The target, a bacterial four-helix bundle protein: MSYEHKDLAQGRWGKLSFLEQMANIGNEVGRALNWRAKQNPVYSQQALERSFELIDLTLDSVKGFARLRELARLREVIADYFLGTNQFGSTERSLRKYFLSFTYAARRNH

The starting binder, a nanobody of 113 residues: EVQLVESGGGVVQPGGSLRLSCVASRISVRRHGMAWYRQTPGNQRDWLATIFPSGYITYADSVKGRFTVSRDNAKNTVYLQMNSLRPEDTALYYCRDLWTDYWGQGTLVTVSS

Here is the predicted structure of the unmutated complex.
Amino acid sequence: MSYEHKDLAQGRWGKLSFLEQMANIGNEVGRALNWRAKQNPVYSQQALERSFELIDLTLDSVKGFARLRELARLREVIADYFLGTNQFGSTERSLRKYFLSFTYAARRNH
Amino acid sequence: EVQLVESGGGVVQPGGSLRLSCVASRISVRRHGMAWYRQTPGNQRDWLATIFPSGYITYADSVKGRFTVSRDNAKNTVYLQMNSLRPEDTALYYCRDLWTDYWGQGTLVTVSS
């Protein structure tokens, strides 16, 4: 776990709503997609790492089997797209679309 | 130029353990994302695990709890410790440098009774 995410694990992440947590995860996935499209694998990899660290923080705090299952599947889908063979058939558009609803909802409720 | 050499494969009984090594040259495993994959005949390579430069590690669900990744920066080596091996773990195992997209030649693991 990076130093930045150790600090978040110690308090700040748990104070965010689920919608805000998902929006933050989506921001990192979006950055990973942006850098990949610019053919910068180093920055894409860094953003991808941050997205996984945030997902794991949310998995540690989320309540309810349905949300836990959704997050676990999300992590598998992201890994499949960036690291695997894309067996789930994800696209840049589908990944961005999934997170868009969380970003919109989080901003409305803030 | 970049070379990744996997070793440690072999034949093991179900429930057994093996430790695979990936020795890198011309890159630093500390500064690159390194990952493990496996491939069975007629299938695509399956991602198993990644260790990021920070030391953060993520695993595929199929191996989580049974496999662990580690690295030794002084030896420029990444390891895959495989425990509780099953016949379906039989495959050619590869390491990959995610930054340069270089692959090793693979090391064969066979799990059979």

The site is mostly helical, and residues are numbered sequentially along each chain, not by an antibody scheme. The binder's CDR2 lies against target Q45, L48, E49, F52, E53 and D56, a mix of nonpolar and acidic surface. CDR3 reaches target P41, V42 and L83, while framework residues Y37, Q44 and W47 cover the region of target A79, L83 and T85.

All structures and outcomes here are computed, not measured. Each candidate is compared with the reference, the best design up to that point.

## Candidate 1: F52Y

Binder F52, in CDR2, rests against target Q45, L48, E49 and F52. The F52Y variant is predicted to bind far worse and is discarded. It has no reliable modelled pose. Tyrosine adds only a hydroxyl, so the likely explanation is a snug pocket with no room or hydrogen-bond partner for a polar tip.

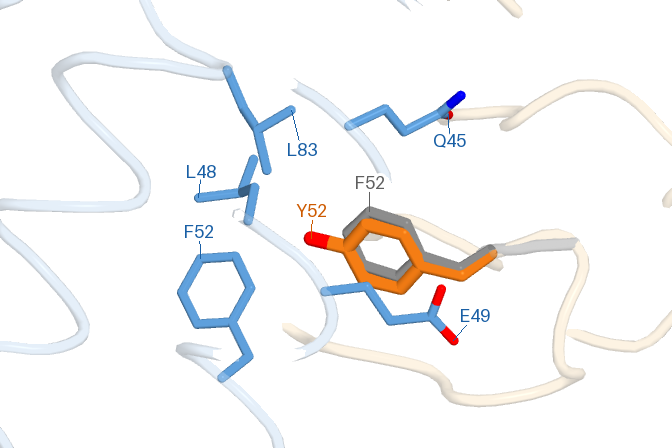
F52Y laid onto the reference pose near target Q45, L48, E49 and F52, with the old side chain gray, the new one orange and target residues blue. In every panel, a dashed line is a polar contact in that particular model; some don't hold up in repeat predictions, and the text doesn't count them.

## Candidate 2: T50D

Binder T50, in CDR2, only grazes target L83. For the T50D variant, predicted affinity declines steeply, and T50 stays. No convincing complex emerges. A carboxylate is costly to remove from water, and a nearby leucine probably offers nothing in return.

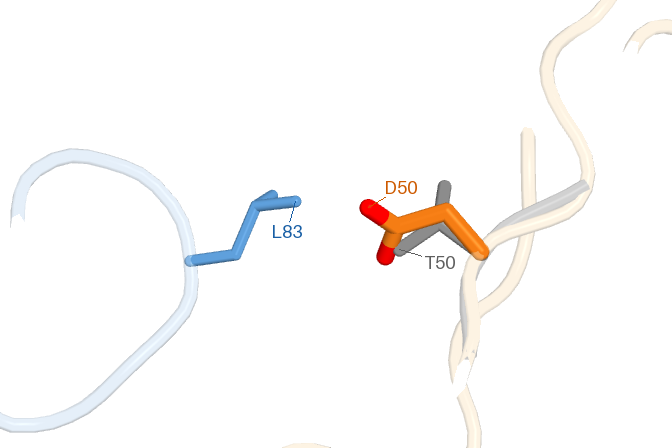
T50D superimposed on the reference pose beside target L83.

## Candidate 3: Y59Q/W99L

Binder Y59, in CDR2, has marginal contact with target R75, and W99, in CDR3, lies on target P41 and V42. Together the mutations boost predicted affinity, and this candidate becomes the reference.

Q59 makes no lasting contact, whereas L99 keeps P41 and V42 and also reaches target Q45. A compact, branched side chain may fit this patch better than a broad indole, though the gain cannot be assigned to either mutation alone.

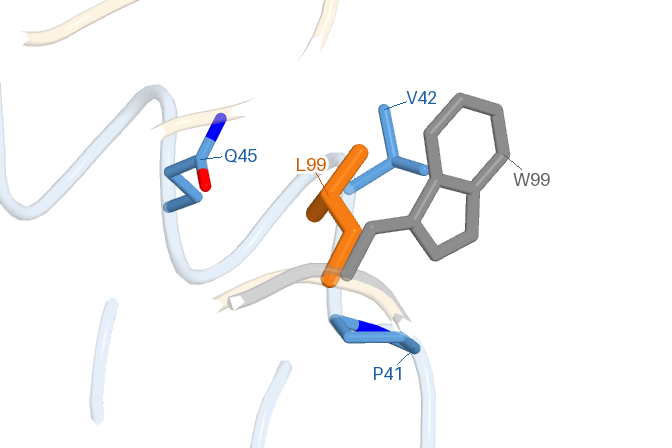
W99L with target P41, V42 and Q45.

## Candidate 4: S54M

Binder S54, in CDR2, hydrogen-bonds to target E49. With S54M in place, the binder is predicted to underperform the reference, so serine stays.

M54 leans on target S2 and E49, and the backbones of binder residues 54 and 56 hydrogen-bond to E49. The added contacts evidently fall short, perhaps because a nonpolar side chain covers a carboxylate without being able to bond to it.

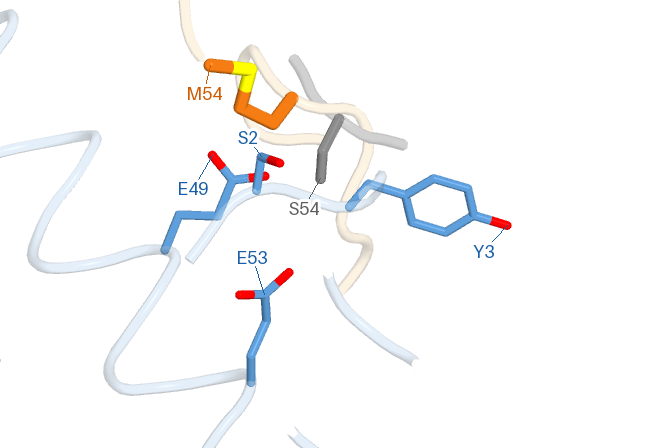
S54M with target S2, Y3, E49 and E53.

## Candidate 5: L99H

Binder L99 sits against target P41, V42 and Q45. Computationally, the binder carrying L99H compares unfavorably with the reference and is set aside.

H99 retains only V42. Elsewhere, the backbone of binder L98 gains a hydrogen bond to Q45, and binder Y56 loses its bond to the backbone of target F52. A flat, polar imidazole probably covers the proline and valine less well than leucine does.

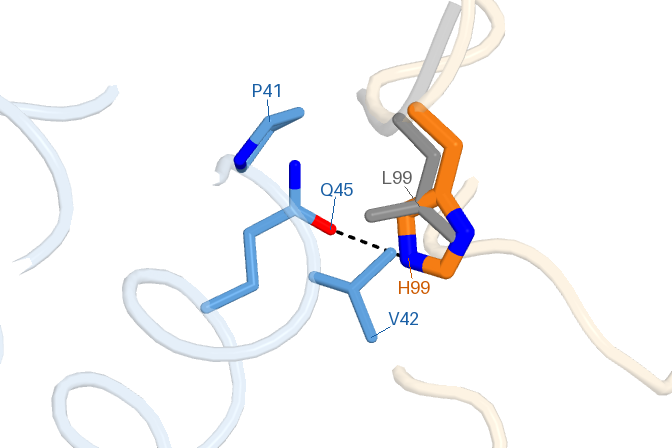
L99H with target P41, V42 and Q45.

## Candidate 6: S54D

This mutation replaces binder S54, the hydrogen-bond donor to target E49, with aspartate. The S54D variant is expected to bind far worse and is dropped. Its placement on the target is uncertain, but repulsion is a plausible cause: a donor has given way to a negative charge beside target E49 and E53.

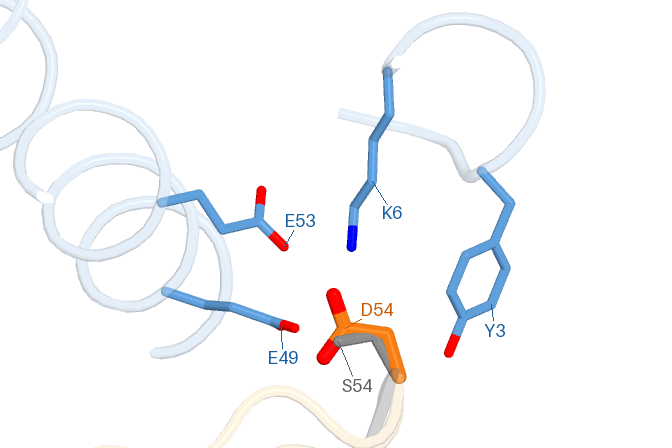
S54D laid onto the reference pose near target Y3, K6, E49 and E53.

## Candidate 7: R31K

Binder R31, in CDR1, just brushes target Q45. For the R31K variant, predicted affinity holds steady, and the reference keeps arginine. K31 has no persistent target contact. The exchange preserves the charge at a peripheral position, which probably contributes little with either residue.

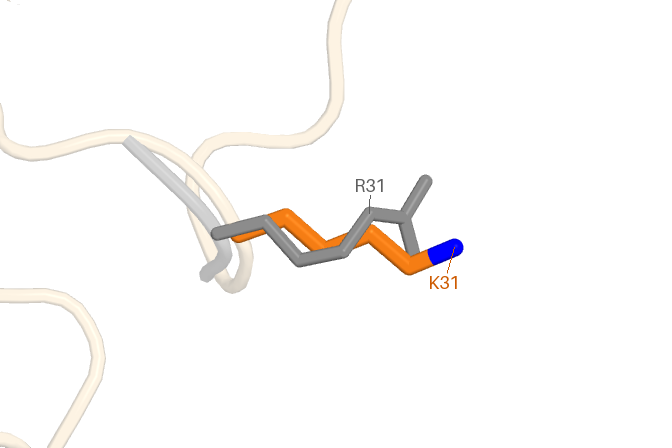
R31K, with no target residue near enough to be drawn.

## Candidate 8: Y56R/L99M

Binder Y56, in CDR2, lies across target E49, F52 and E53 and hydrogen-bonds to D56 and the F52 backbone. Binder L99 covers target P41, V42 and Q45. The paired mutations compromise predicted affinity, and neither is kept.

R56 forms salt bridges with target E53 and D56 and a hydrogen bond to H5, but no longer rests on E49 or F52. M99 touches only V42. Lost packing may outweigh the new charge pairing, although the cost cannot be divided between the positions.

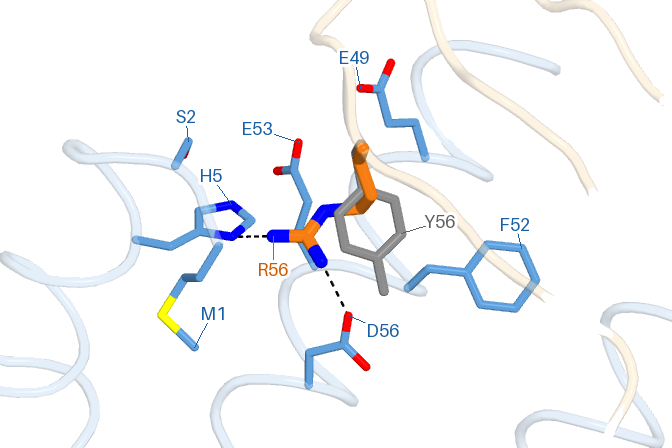
Y56R with target H5, E49, F52, E53 and D56.

## Candidate 9: Y56E

Here glutamate replaces binder Y56, removing the ring that spans target E49, F52 and E53 and the hydroxyl that bonds to D56. With Y56E in place, the binder is predicted to fall far behind the reference, and tyrosine stays. No dependable pose is found. Glutamate would give up nonpolar cover for target F52 while placing a negative charge among acidic side chains, a likely double penalty.

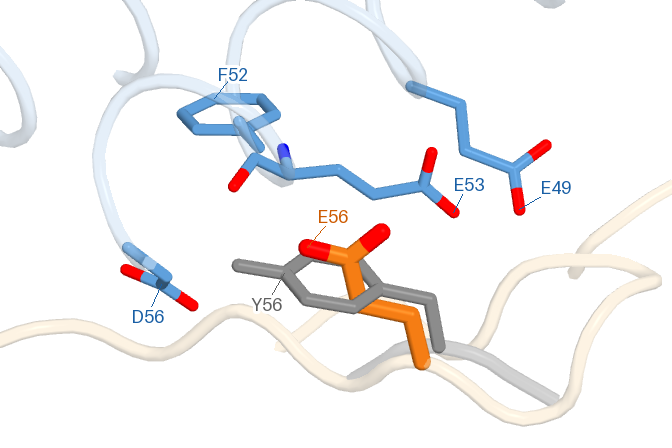
Y56E superimposed on the reference pose near target E49, F52, E53 and D56.

## Candidate 10: R96Q

Binder R96, at the base of CDR3, makes only glancing contact with target L83. Computationally, the R96Q binder compares very unfavorably with the reference and is not pursued. It yields no well-defined complex, a result that so slight a contact does not explain. The arginine may support the loop's shape or supply useful positive charge.

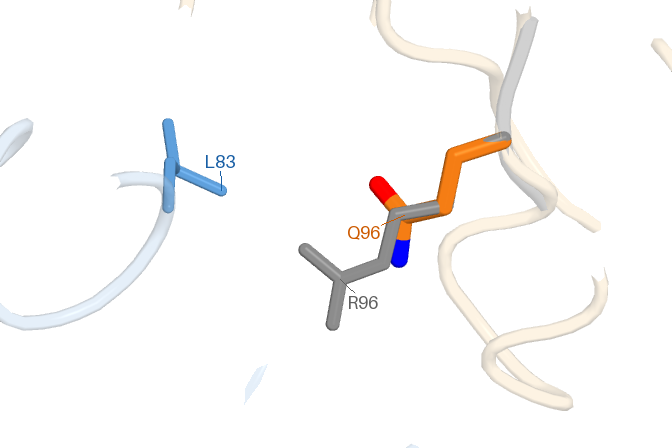
R96Q laid onto the reference pose beside target L83.

## Candidate 11: S54G/Y56G

Binder S54 bonds to target E49, and Y56 engages target E49, F52, E53 and D56. The S54G/Y56G variant is predicted to bind worse, so both side chains are retained.

The glycines hydrogen-bond to E49 through their backbones, but the tyrosine's packing is gone and binder L99 loses touch with target Q45. Backbone bonds seem able to hold the loop in place, while the missing surface and added flexibility probably account for the decline.

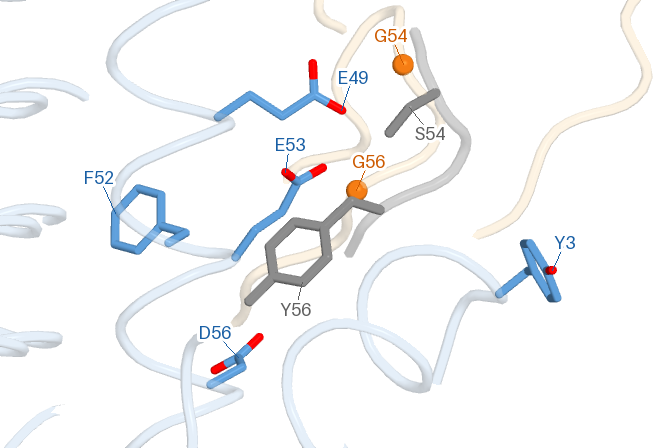
S54G/Y56G with target Y3, E49, F52, E53 and D56.

## Candidate 12: G55M

Binder G55, in the CDR2 turn, has no regular contact with the target. For the G55M variant, predicted affinity declines sharply, and glycine stays.

M55 finds no steady partner either, yet the pose shifts and binder Y56 loses its hydrogen bond to the backbone of target F52. The effect is probably indirect: glycine allows backbone angles that other residues adopt poorly, and this turn may need them.

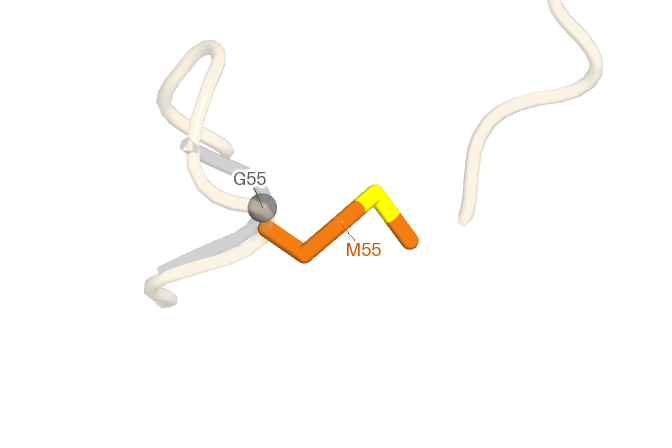
G55M with the old binder laid onto the new pose and no target residue close enough to be drawn.

## Candidate 13: F52K/P53V

Binder F52 nestles among target Q45, L48, E49 and F52, while P53 lightly touches Q45 and E49. These mutations severely compromise predicted affinity and are discarded. The complex cannot be modelled with confidence. Lysine puts a charge where a nonpolar ring sat, and valine removes proline's restraint on the loop, so either could be responsible.

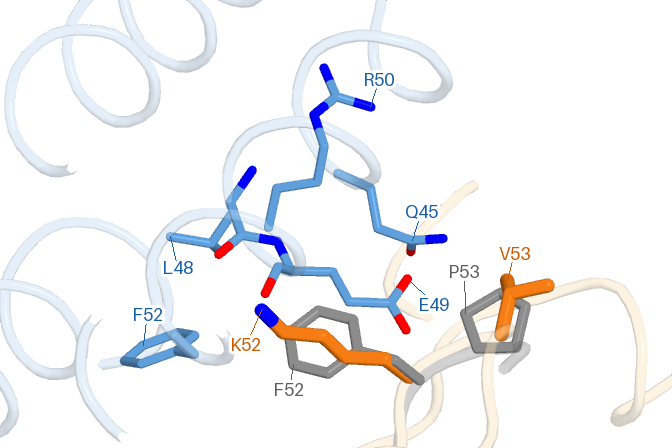
F52K/P53V laid onto the reference pose near target Q45, L48, E49, R50 and F52.

## Candidate 14: T58R

Binder T58, in CDR2, rests on target F52. With T58R in place, the binder is predicted to underperform the reference by a wide margin, and threonine stays.

R58 contacts target F52 and R75, bringing like charges together, and the pose moves. Crowding and repulsion by R75 are the likely causes.

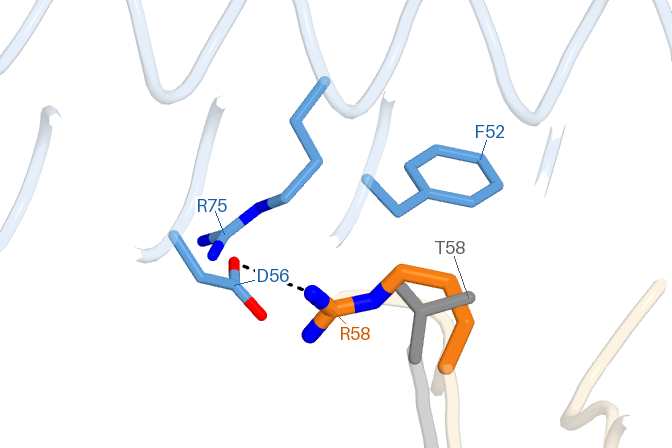
T58R with target F52, D56 and R75.

## Candidate 15: S54R

This time arginine takes the place of binder S54 and its hydrogen bond to target E49. Computationally, the S54R binder compares favorably with the reference and replaces it.

R54 lies along E49, bonds to it through the backbone, and forms salt bridges with target E49 and E53. These appear to outweigh the proximity of target R50 and the loss of binder Y56's bond to the target F52 backbone. Charge complementarity fits the whole series at position 54, where methionine is unfavorable and aspartate much more so.

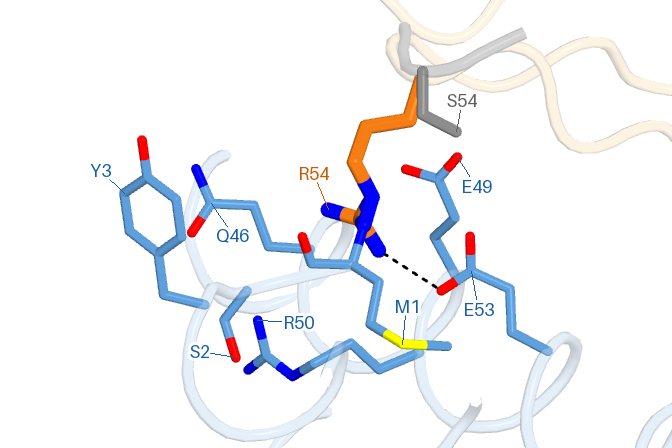
S54R with target Q46, E49, R50 and E53.

## Candidate 16: L98N

Binder L98, in CDR3, presses against target L83. The L98N variant is predicted to bind better and becomes the reference.

N98 leaves L83 to pack against target Q45 and hydrogen-bond with it. The CDR1 backbone bond to Q45 passes from binder G33 to H32, the G55 backbone gains a bond to target E49, and binder D61 meets target E76. Pairing amide with amide, along with these adjustments, seems worth more than the lost hydrophobic contact, perhaps because binder W47 still covers L83.

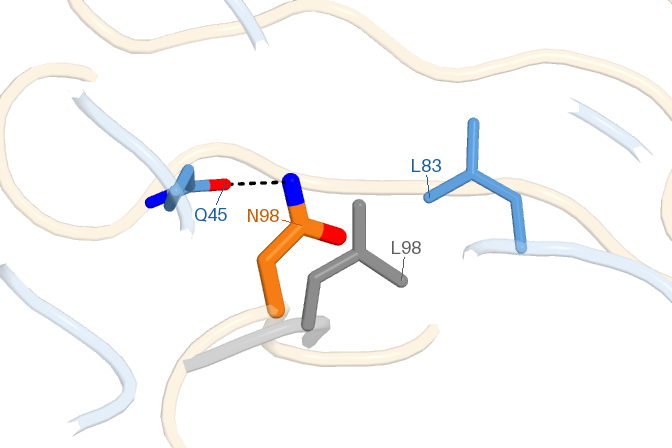
L98N with target Q45 and L83.

## Candidate 17: F52H/Y56L

Binder F52 occupies the pocket formed by target Q45, L48, E49 and F52. Binder Y56 now lies on target E49, F52, E53 and D56, bonding to D56 and, through its backbone, to E49. For the F52H/Y56L variant, predicted affinity declines drastically, and the reference stands.

No trustworthy pose results. Histidine's polarity may suit the pocket poorly, as suspected for tyrosine, but this candidate alone cannot separate the mutations.

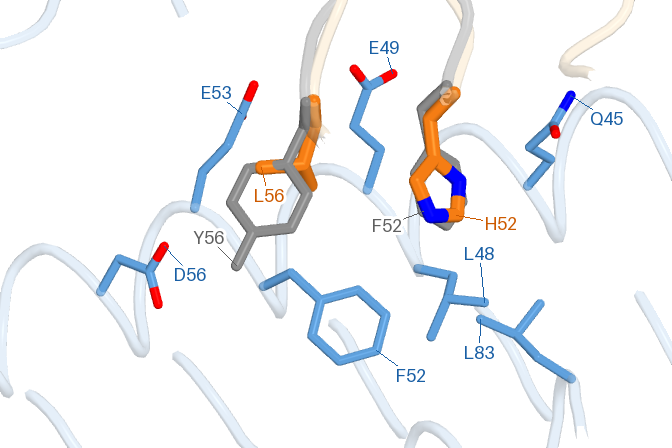
F52H/Y56L superimposed on the reference pose near target Q45, L48, E49, F52, E53 and D56.

## Candidate 18: Y56L

Leucine now replaces binder Y56, with its contacts to target E49, F52, E53 and D56, while binder F52 is left intact. The Y56L mutation spares predicted affinity but brings no clear gain, so the reference keeps tyrosine.

L56 loses D56 yet preserves the other packing and the backbone bond to E49. Binder T58 gains a hydrogen bond to target R75, and binder K64 is no longer close to that like charge. Nonpolar bulk thus seems to matter more at position 56 than the hydroxyl, and F52H is the probable cause of the preceding candidate's decline.

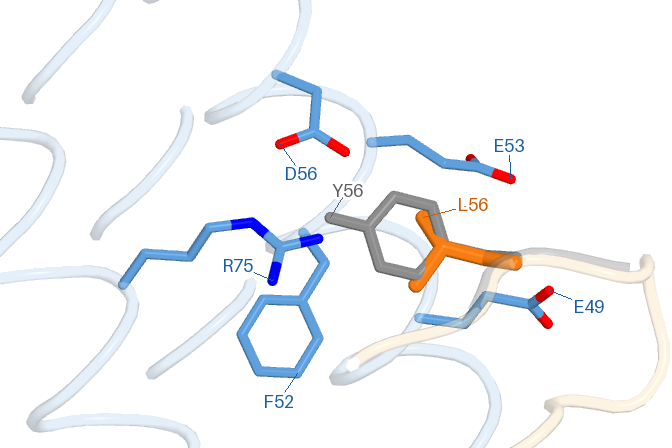
Y56L with target E49, F52, E53, D56 and R75.

## What the target asks of a binder

The best design overall is candidate 16, which carries S54R/Y59Q/L98N/W99L and is predicted to bind far better than the starting nanobody, with a confidently modelled interface.

Its sequence: EVQLVESGGGVVQPGGSLRLSCVASRISVRRHGMAWYRQTPGNQRDWLATIFPRGYITQADSVKGRFTVSRDNAKNTVYLQMNSLRPEDTALYYCRDNLTDYWGQGTLVTVSS

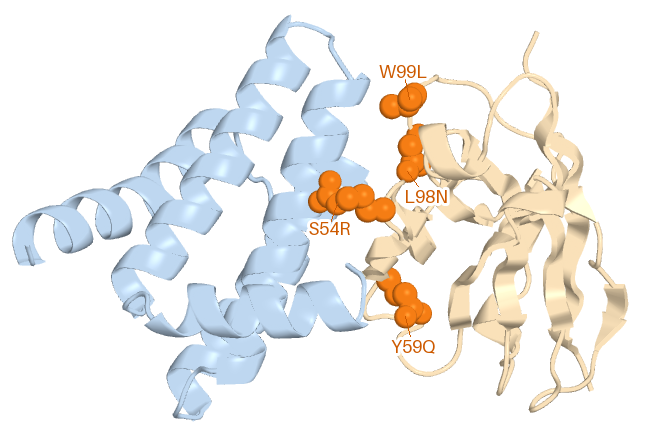
The final complex, with the target pale blue, the binder pale orange and side chains that differ from the start shown as orange spheres.

The predictions favor a CDR2 that combines nonpolar packing with well-placed positive charge. Binder position 52 prefers phenylalanine against target L48 and F52, position 54 arginine toward target E49 and E53, and position 56 tyrosine or leucine over target F52. In CDR3, they favor asparagine at 98 to pair with target Q45, and leucine at 99 on target P41 and V42, although leucine's advantage over tryptophan appears only alongside Y59Q. Framework residues Y37, Q44 and W47 hold the region around target L83 throughout the final model, but are not varied here.

The predictions disfavor polar replacements at binder position 52, acidic residues at 50, 54 and 56, histidine at 99, and arginine at 58, where it faces target R75. They also favor keeping binder G55 and R96, whose replacement is costly even though their side chains offer the target little or no contact.